User: A phenylalanine on a hydrophobic helix stands out in an otherwise largely acidic site on my target, the putative beta-lactamase-inhibitor-like PepSY-like domain-containing protein from Pontibacter.

Target: MKPTAIALLFLGSFLFACDNDDDVKPDDVPVAVKDTLVNTFPNAQNIEWDKKGEDYEADFDQDTVEYDALLNASGALLMHKYDIAEAALPEEVKASITQNYAGYRVDDAEVVDRAGALYYQVDLEKDNSEEKLVLSADGQAQTEIPYWE

Starting minibinder, 79 residues: SEKARKLAAYRRVFDKMAIFRRKYARRNGAGDPVSRQLLAAIQLFERALRRGDLDGALKYRSIFRRIRKKAYKIERAQQ

Co-folded model of the target and the binder:
């Protein structure tokens, strides 16, 4: 491809190279979807929309915290997630990680709210190994729930 | 102050951005175009933080997020 541009030109073209084919312009997002987002997250900033099948995903900042939300075309909030500190993980989740992934560090931790049911997503790293897990609050791995990237 | 609190919180965000890029560069090479784009966004974000420029920091965090989405898409296609 053409990634060998000069450093200054690379920085200048930086914004254009960031285009996401799944991007949805705000005007093309159903009003019901946008209304639900704003009513649920009134302090959301830097809202960007993507189409995910028939659904709409918003990523945004609320205060200093990164959020994602998935809504259907009718404006129902299907699920959302936000970043948390490792220390804010439930004690049983931390214990499960320590017991089952000795020597791994937590690179990322998130809370996922799926219609009121809370799950915890962790990205674990040891040397060149990476493990991405979904756990319930009691520390049980949820192998049937896909990791939400 | 609110500005000081936000600057402190964004320093933690900086660390997470750096971790993501390091892992991506390990898998795909430091010279990979997306690796370079991630690094550039991180450097701009850090520069904004050093200046106390919260609006700039927020902008470069948003840019990093768009590049990260591209990185996910590329790696998903390789699986």
């Amino acid at each position: 491809m053409k990634p060998t541009a000069i450093a200054l030109l690379f920085l200048g073209s930086f914004l254009f190279a960031c285009d996401n084919d799944d991007d949805v312009k705000p005007d093309d997002v159903p009003v019901a979807v946008k209304d639900t987002l704003v009513n649920t997250f009134p302090n959301a900033q830097n809202i960007e929309w993507d189409k995910k099948g028939e659904d709409y995903e918003a990523d945004f900042d609320q205060d200093t915290v990164e959020y994602d939300a998935l809504l259907n075309a009718s404006g129902a909030l299907l699920m959302h997630k936000y970043d948390i500190a490792e220390a804010a993980l439930p004690e049983e989740v931390k214990a499960s990680i320590t017991q089952n992934y000795a020597g791994y560090r937590v690179d990322d931790a998130e809370v996922v709210d799926r219609a009121g049911a809370l799950y915890y997503q962790v990205d674990l790293e040891k040397d060149n190994s990476e493990e991405k897990l979904v756990l319930s609050a009691d520390g049980q791995a949820q192998t049937e729930i896909p990791y939400w990237e | 102050s609110e500005k000081a609190r936000k600057l402190a919180a964004y320093r933690r965000v900086f660390d997470k951005m750096a971790i993501f890029r390091r892992k991506y560069a390990r898998r795909n090479g430091a010279g990979d175009p997306v690796s370079r784009q991630l690094l550039a966004a991180i450097q701009l974000f850090e520069r904004a933080l050093r200046r106390g420029d919260l609006d700039g920091a927020l902008k470069y965090r948003s840019i990093f997020r768009r590049i990260r989405k591209k990185a996910y898409k590329i790696e998903r296609a390789q699986q």

How do they meet?

Reply: That phenylalanine is the target's F14, which lies against binder helix 2. Binder helices 1 and 3 face the acidic surface with lysines and arginines. Every structure and effect here is computed, judged at a predicted interface rather than measured.

User: With the start as the working design, what does I19→F/R68→M do?

Reply: It is predicted to weaken binding. On helix 1, F19 keeps isoleucine's contact with target D107 and adds target R105. On helix 3, neutral M68 gives up the salt bridge to target E66. That loss may matter, though the paired replacements cannot be separated.

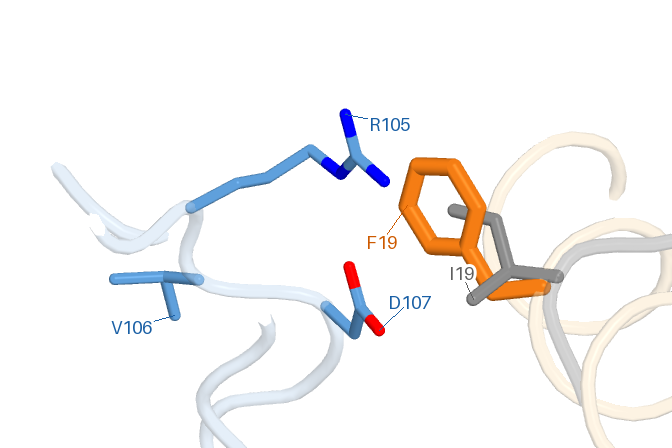
I19→F beside target R105 and D107, with the old side chain gray, the new one orange and target residues blue. Only one of the repeated predictions is pictured each time, with dashes for its possible hydrogen bonds; the text counts only contacts that most of the models share.

User: What about R26→H/I63→K?

Reply: This pair is predicted to destabilize the complex. Binder R26 bridged to target E125 and hydrogen-bonded to the D127 backbone, whereas histidine only grazes N128. Binder I63 rested on target L15, lysine finds no lasting partner, and the pose shifts. A charge probably suits that hydrophobic spot poorly.

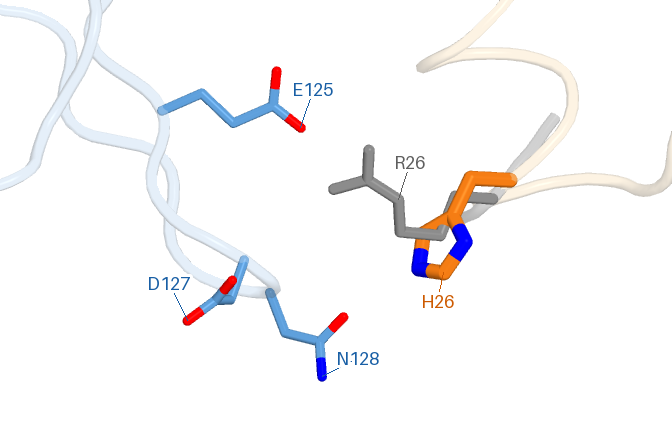
R26→H near target E125, D127 and N128.

User: And Q37→R/R61→Q?

Reply: Predicted binding is about unchanged. Binder position 37 goes from resting on target F14 to skimming F14 through C18. On helix 3, Q61 loses arginine's salt bridge to target D61 and its hydrogen bond to the T64 backbone. The binder repositions, and the contacts don't explain why these losses cost so little.

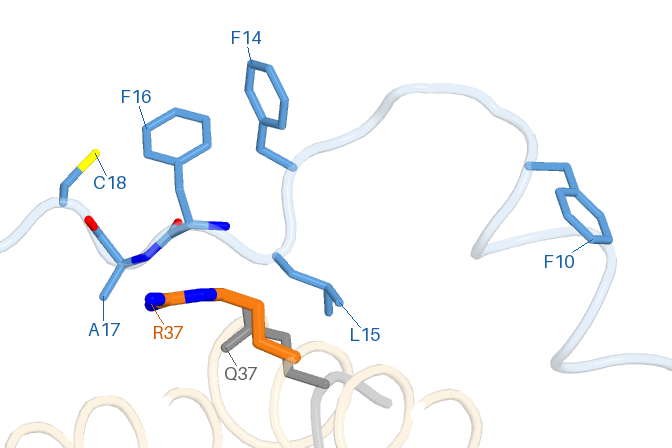
Q37→R alongside target F14, L15 and C18.

User: Suppose the pair is Q37→R/S62→A.

Reply: The design is predicted to bind about as tightly as before. Here binder R37 hydrogen-bonds to the backbone of target F14 and lies against F14 and C18. On helix 3, A62 exchanges serine's hydrogen bond to target E48 for contact with N46. Neither replacement is kept.

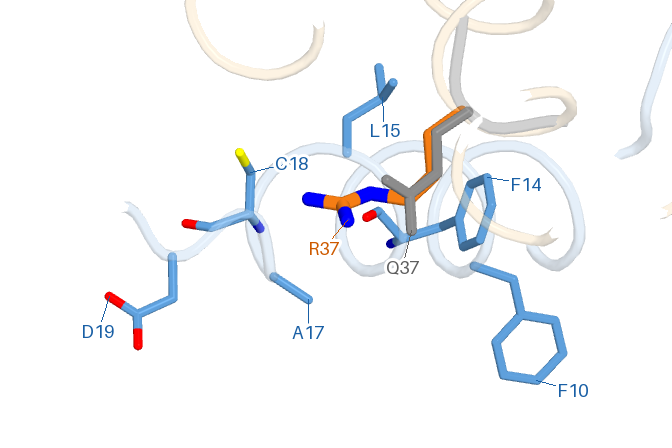
Q37→R with target F14, C18 and D19.

User: How does Q37→R/Q43→D fare?

Reply: It is predicted to bind more weakly. Binder R37 still meets target F14, and position 43 on helix 2 has no stable partner either way. The pose moves, giving binder R66 and K69 new salt bridges while binder R22 loses target E125. Since the other Q37→R designs hold level, suspicion falls on adding aspartate against an acidic target.

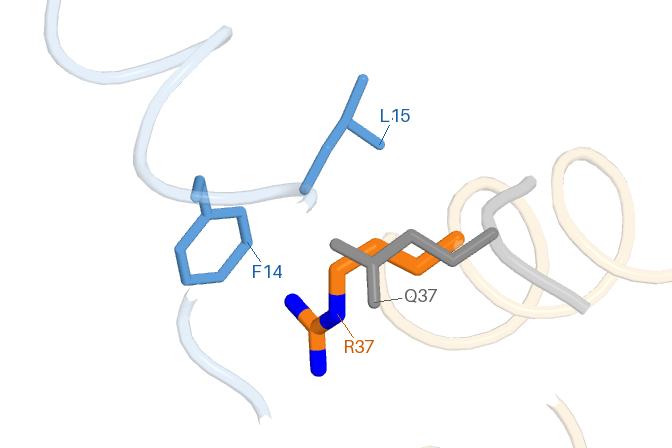
Q37→R near target F14 and L15, with the old binder laid onto the new pose.

User: What happens with R22→I/P33→D?

Reply: Predicted stability hardly moves. On helix 1, I22 drops both a salt bridge to target E125 and an approach to the like-charged target R105, changes that may offset each other. On helix 2, D33 just reaches target F10, where proline had no regular contact.

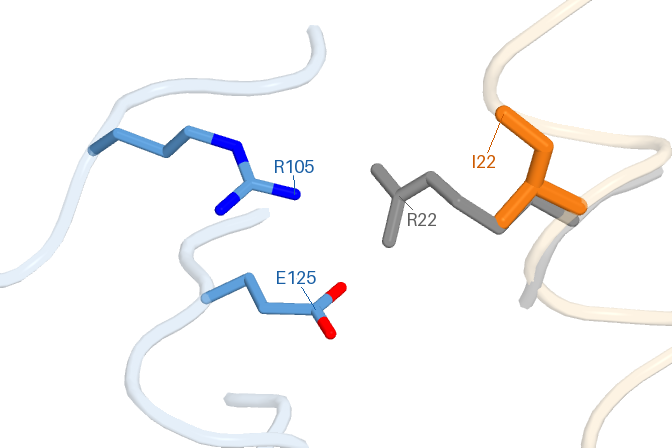
R22→I beside target R105 and E125.

User: And R12→F/R61→I?

Reply: These are predicted to diminish binding. On helix 1, F12 settles against target I84 and A85, where arginine only brushed A85. Binder I61 cannot keep the salt bridge to target D61 or the hydrogen bond to T64. The pose changes and binder R65 loses its bridge to target D59, so the cost may extend beyond position 61.

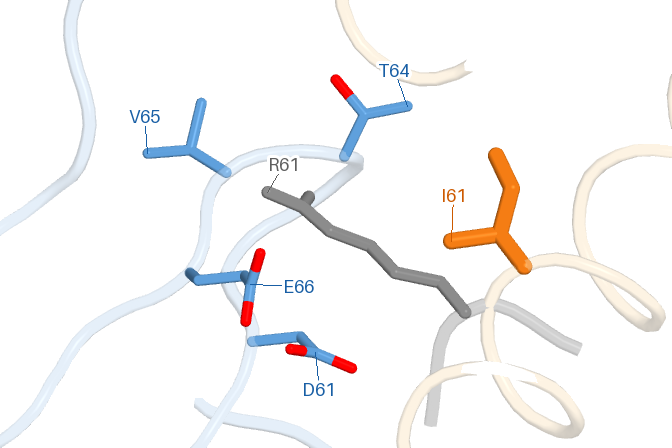
R61→I among target D61, T64 and E66.

User: What does R26→D/Y72→W give?

Reply: No clear change in predicted binding. Binder D26 lets go of target E125 and D127, and W72 on helix 3 touches target E149 less than tyrosine did. Binder K23 picks up a salt bridge to E125, perhaps compensating. R26 thus looks dispensable in this setting.

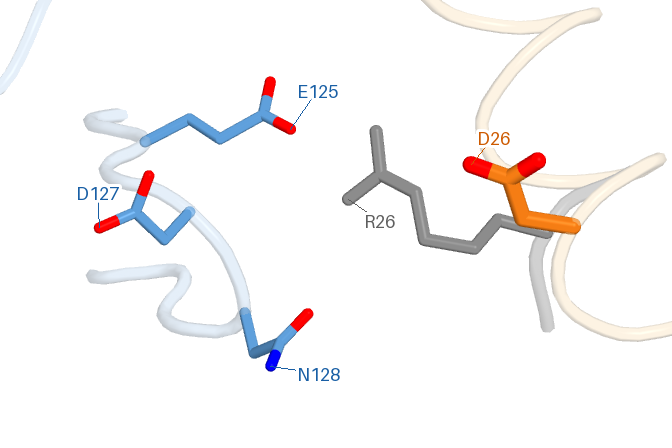
R26→D near target E125, D127 and N128.

User: How about R36→V/Q37→N, both on helix 2?

Reply: The complex is predicted to be about as stable. Valine loses arginine's faint contact with target F10, while asparagine stays on target F14 and adds L15. A shorter amide seems to serve equally well, and the start remains the working design.

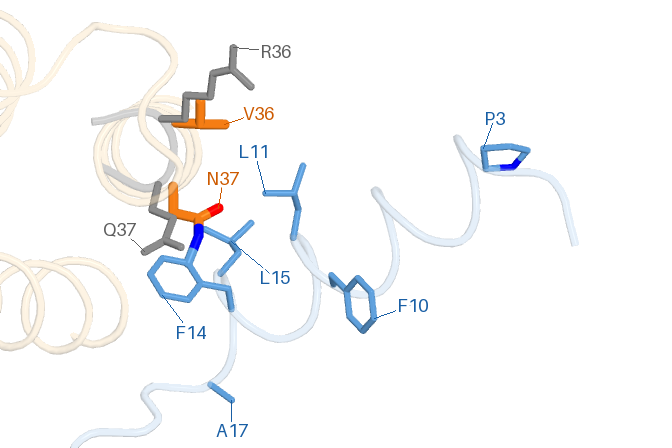
Q37→N and R36→V facing target F10, F14 and L15.

User: And S62→A/I74→V?

Reply: This design is predicted to bind more tightly, and it becomes the working design. Binder A62 again trades the hydrogen bond with target E48 for contact with N46, and binder R65 gains contact with target F60. Position 74 on helix 3 stays off the interface. Alanine favors helices, which might help, but S62→A gave no gain alongside Q37→R, so the credit belongs to the pair.

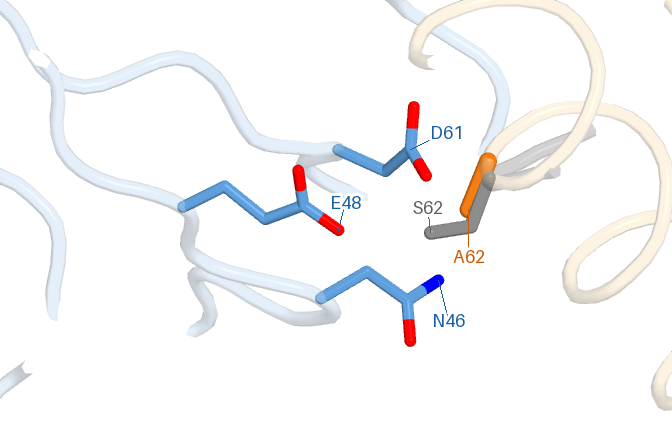
S62→A beside target N46, E48 and D61.

User: On that background, what does K23→R/R68→E do?

Reply: It is predicted to destabilize the complex severely. Binder R23 keeps lysine's bridges to target D107, D123 and E130 and adds E125, but approaches the positive target K132. Binder E68 loses the bridge to target E66. Putting an acid where arginine paired with one plausibly hurts, though R23 may contribute.

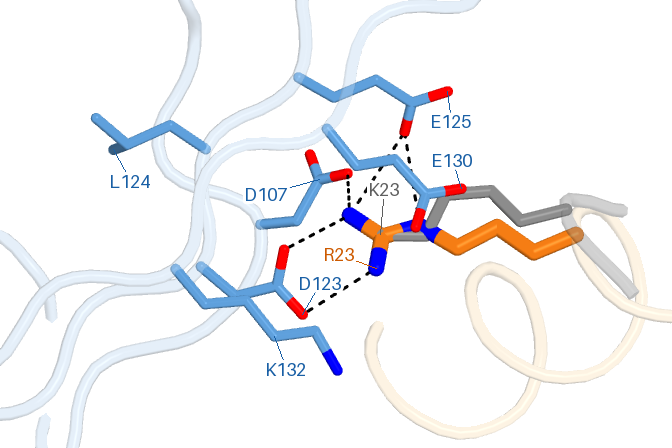
K23→R among target D107, D123, E125, E130 and K132.

User: What about I67→V/K73→R?

Reply: Predicted binding stays level. On helix 3, the smaller V67 only grazes target L15, where isoleucine lay against L15 and C18. Binder R73 moves the salt bridge from target D21 to D22 and touches N20. That acidic loop appears to accept either positive side chain.

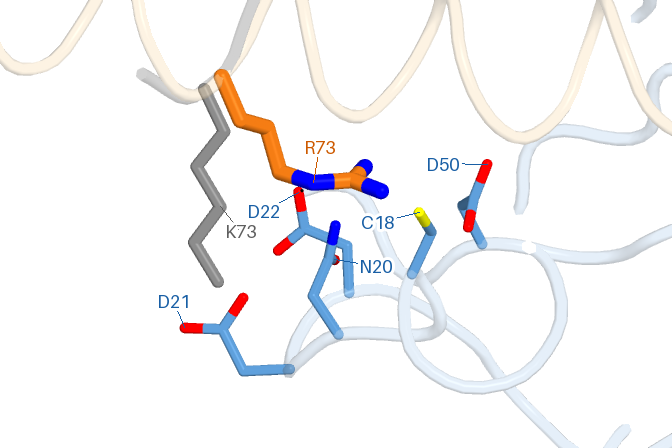
K73→R by target N20, D21 and D22.

User: And L58→K/R65→N?

Reply: They are predicted to weaken binding greatly. Binder R65 lay across target D59, F60 and E66 and bridged to D59 and D61; short, neutral asparagine scarcely reaches that strand surface. Also on helix 3, K58 swaps leucine's contact with target D61 for a hydrogen bond to Q45, and binder K69 loses its bridge to target D59. Dismantling this charged network is the likeliest cause, though neither replacement is isolated.

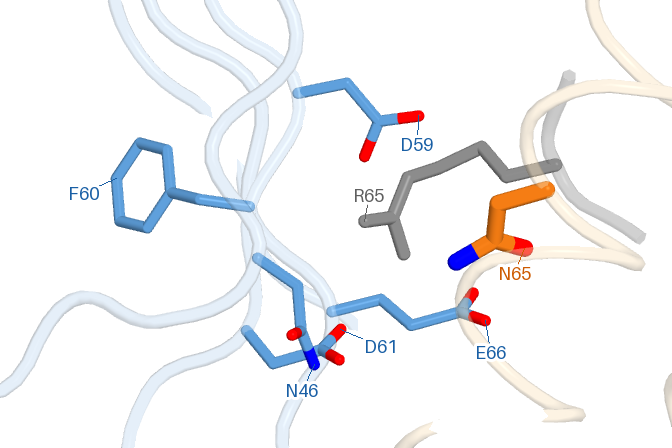
R65→N over target D59, F60, D61 and E66.

User: What comes of R22→K/R66→K?

Reply: The binder is predicted to bind more weakly. Its K22 no longer engages target E125 or sits close to R105. Its K66 keeps the bridge to target E48 and adds D19, while binder R65 slips off target E66. Preserving charge is apparently not enough, but the contacts offer no clear culprit.

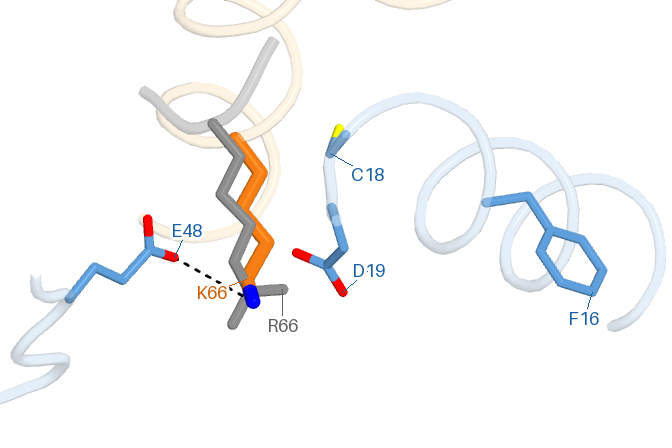
R66→K near target D19 and E48.

User: How does I19→K/Q37→L fare?

Reply: It is predicted to diminish binding sharply. Binder K19 touches target D107 as isoleucine did, without forming a salt bridge. Binder L37 spreads from target F14 onto F10 and L11, while binder A9 loses target T64. These contacts don't explain so large a drop, and they show that extra hydrophobic contact guarantees nothing.

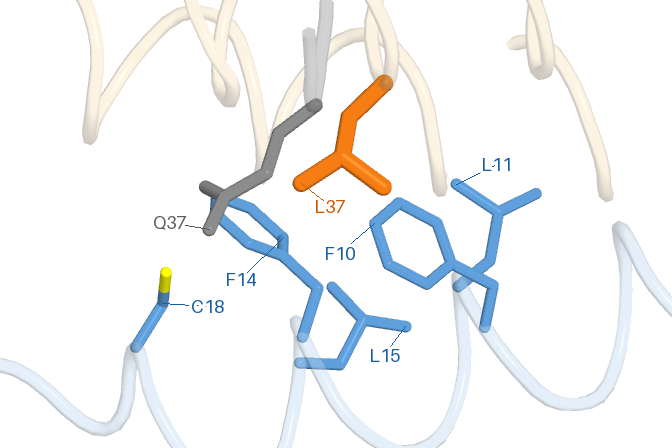
Q37→L against target F10, L11 and F14.

User: And F14→L/R36→I, where F14 is the binder's own?

Reply: Together they are predicted to strengthen binding, and both join the working design. Neither position 14 on helix 1 nor 36 on helix 2 holds a target contact before or after. Elsewhere, binder R26 settles against target N128, and the backbone of binder L58 hydrogen-bonds to target N46. The effect may be indirect, through how the helices sit.

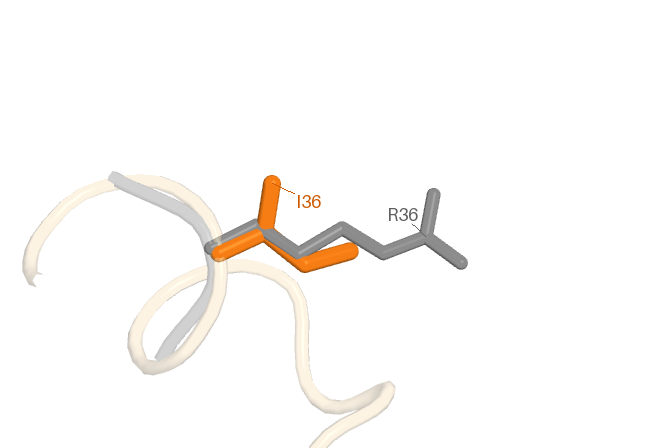
R36→I, with no target residue close enough to be drawn.

User: What does A40→M/K73→R do from there?

Reply: It leaves predicted stability much the same. On helix 2, the longer M40 keeps target L11 and also reaches target F14. Binder R73 again trades target D21 for D22, here with a hydrogen bond to N20. The added contacts bring no evident benefit, so neither replacement is carried forward.

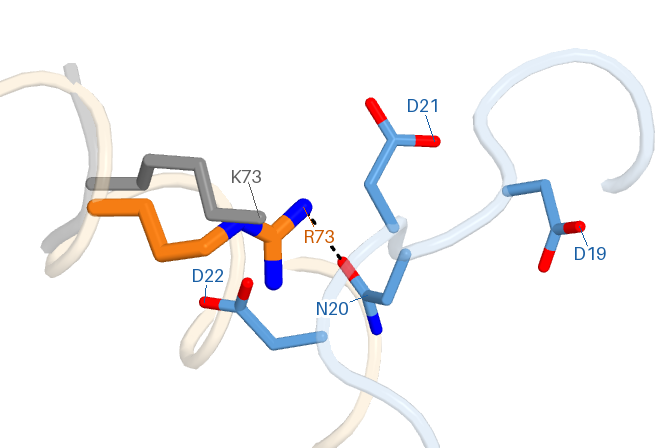
K73→R beside target N20, D21 and D22.

User: And R5→I/R68→A?

Reply: This design is predicted to bind far more weakly. On helix 1, I5 loses the salt bridge to target D63 and merely brushes T64, while binder A68 loses the bridge to target E66. Binder K16, R61 and R65 form bridges to E66 instead, but binder L58 and R61 lose their hydrogen bonds to target N46 and T64. Rearranged neighbors seem unable to make up for the missing arginines.

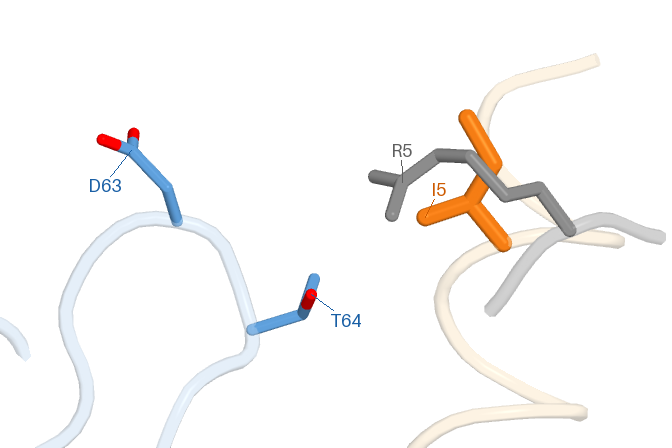
R5→I near target D63 and T64.

User: Which design is best overall?

Reply: The working design, carrying F14→L/R36→I/S62→A/I74→V. It is predicted to bind more tightly than the start, with a confidently modelled interface.

Final sequence: SEKARKLAAYRRVLDKMAIFRRKYARRNGAGDPVSIQLLAAIQLFERALRRGDLDGALKYRAIFRRIRKKAYKVERAQQ

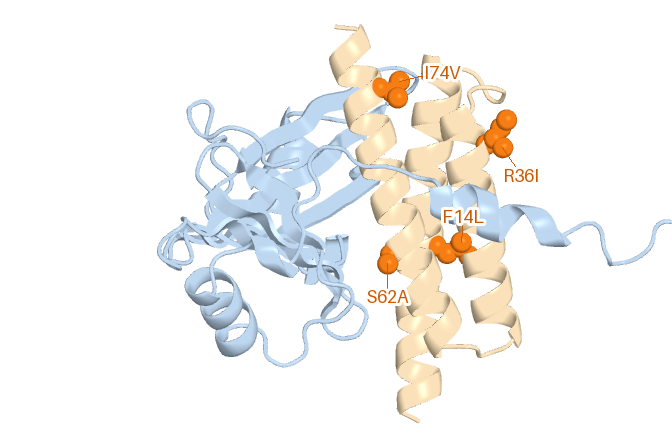
The whole final complex, with the target pale blue, the binder pale orange and side chains that differ from the start as orange spheres.

User: So what does this target want from a binder?

Reply: The predictions favor long, positive side chains facing its acids. On binder helix 1, R5 and K6 pair with target D63, K16 with target D83 and D108, and K23 with target D107, D123 and E130. On binder helix 3, R61 and R65 meet target D61, R65 and K69 target D59, R66 and K69 target E48, and R68 target E66. Every design replacing R68 fares worse, though always with a second replacement.

They also favor keeping modest hydrophobic contacts, with binder I19 against target D107 and binder I63 against target L15. An amide at binder position 37 suffices for target F14, alanine fits at binder 62, and either lysine or arginine serves at binder 73. Both gains include replacements away from direct contact, so such positions deserve attention.

The predictions argue against stripping the arginines at binder positions 5, 65 and 68, placing acids at 43 or 68, or putting lysine at 19 or 63, although each warning rests on paired replacements.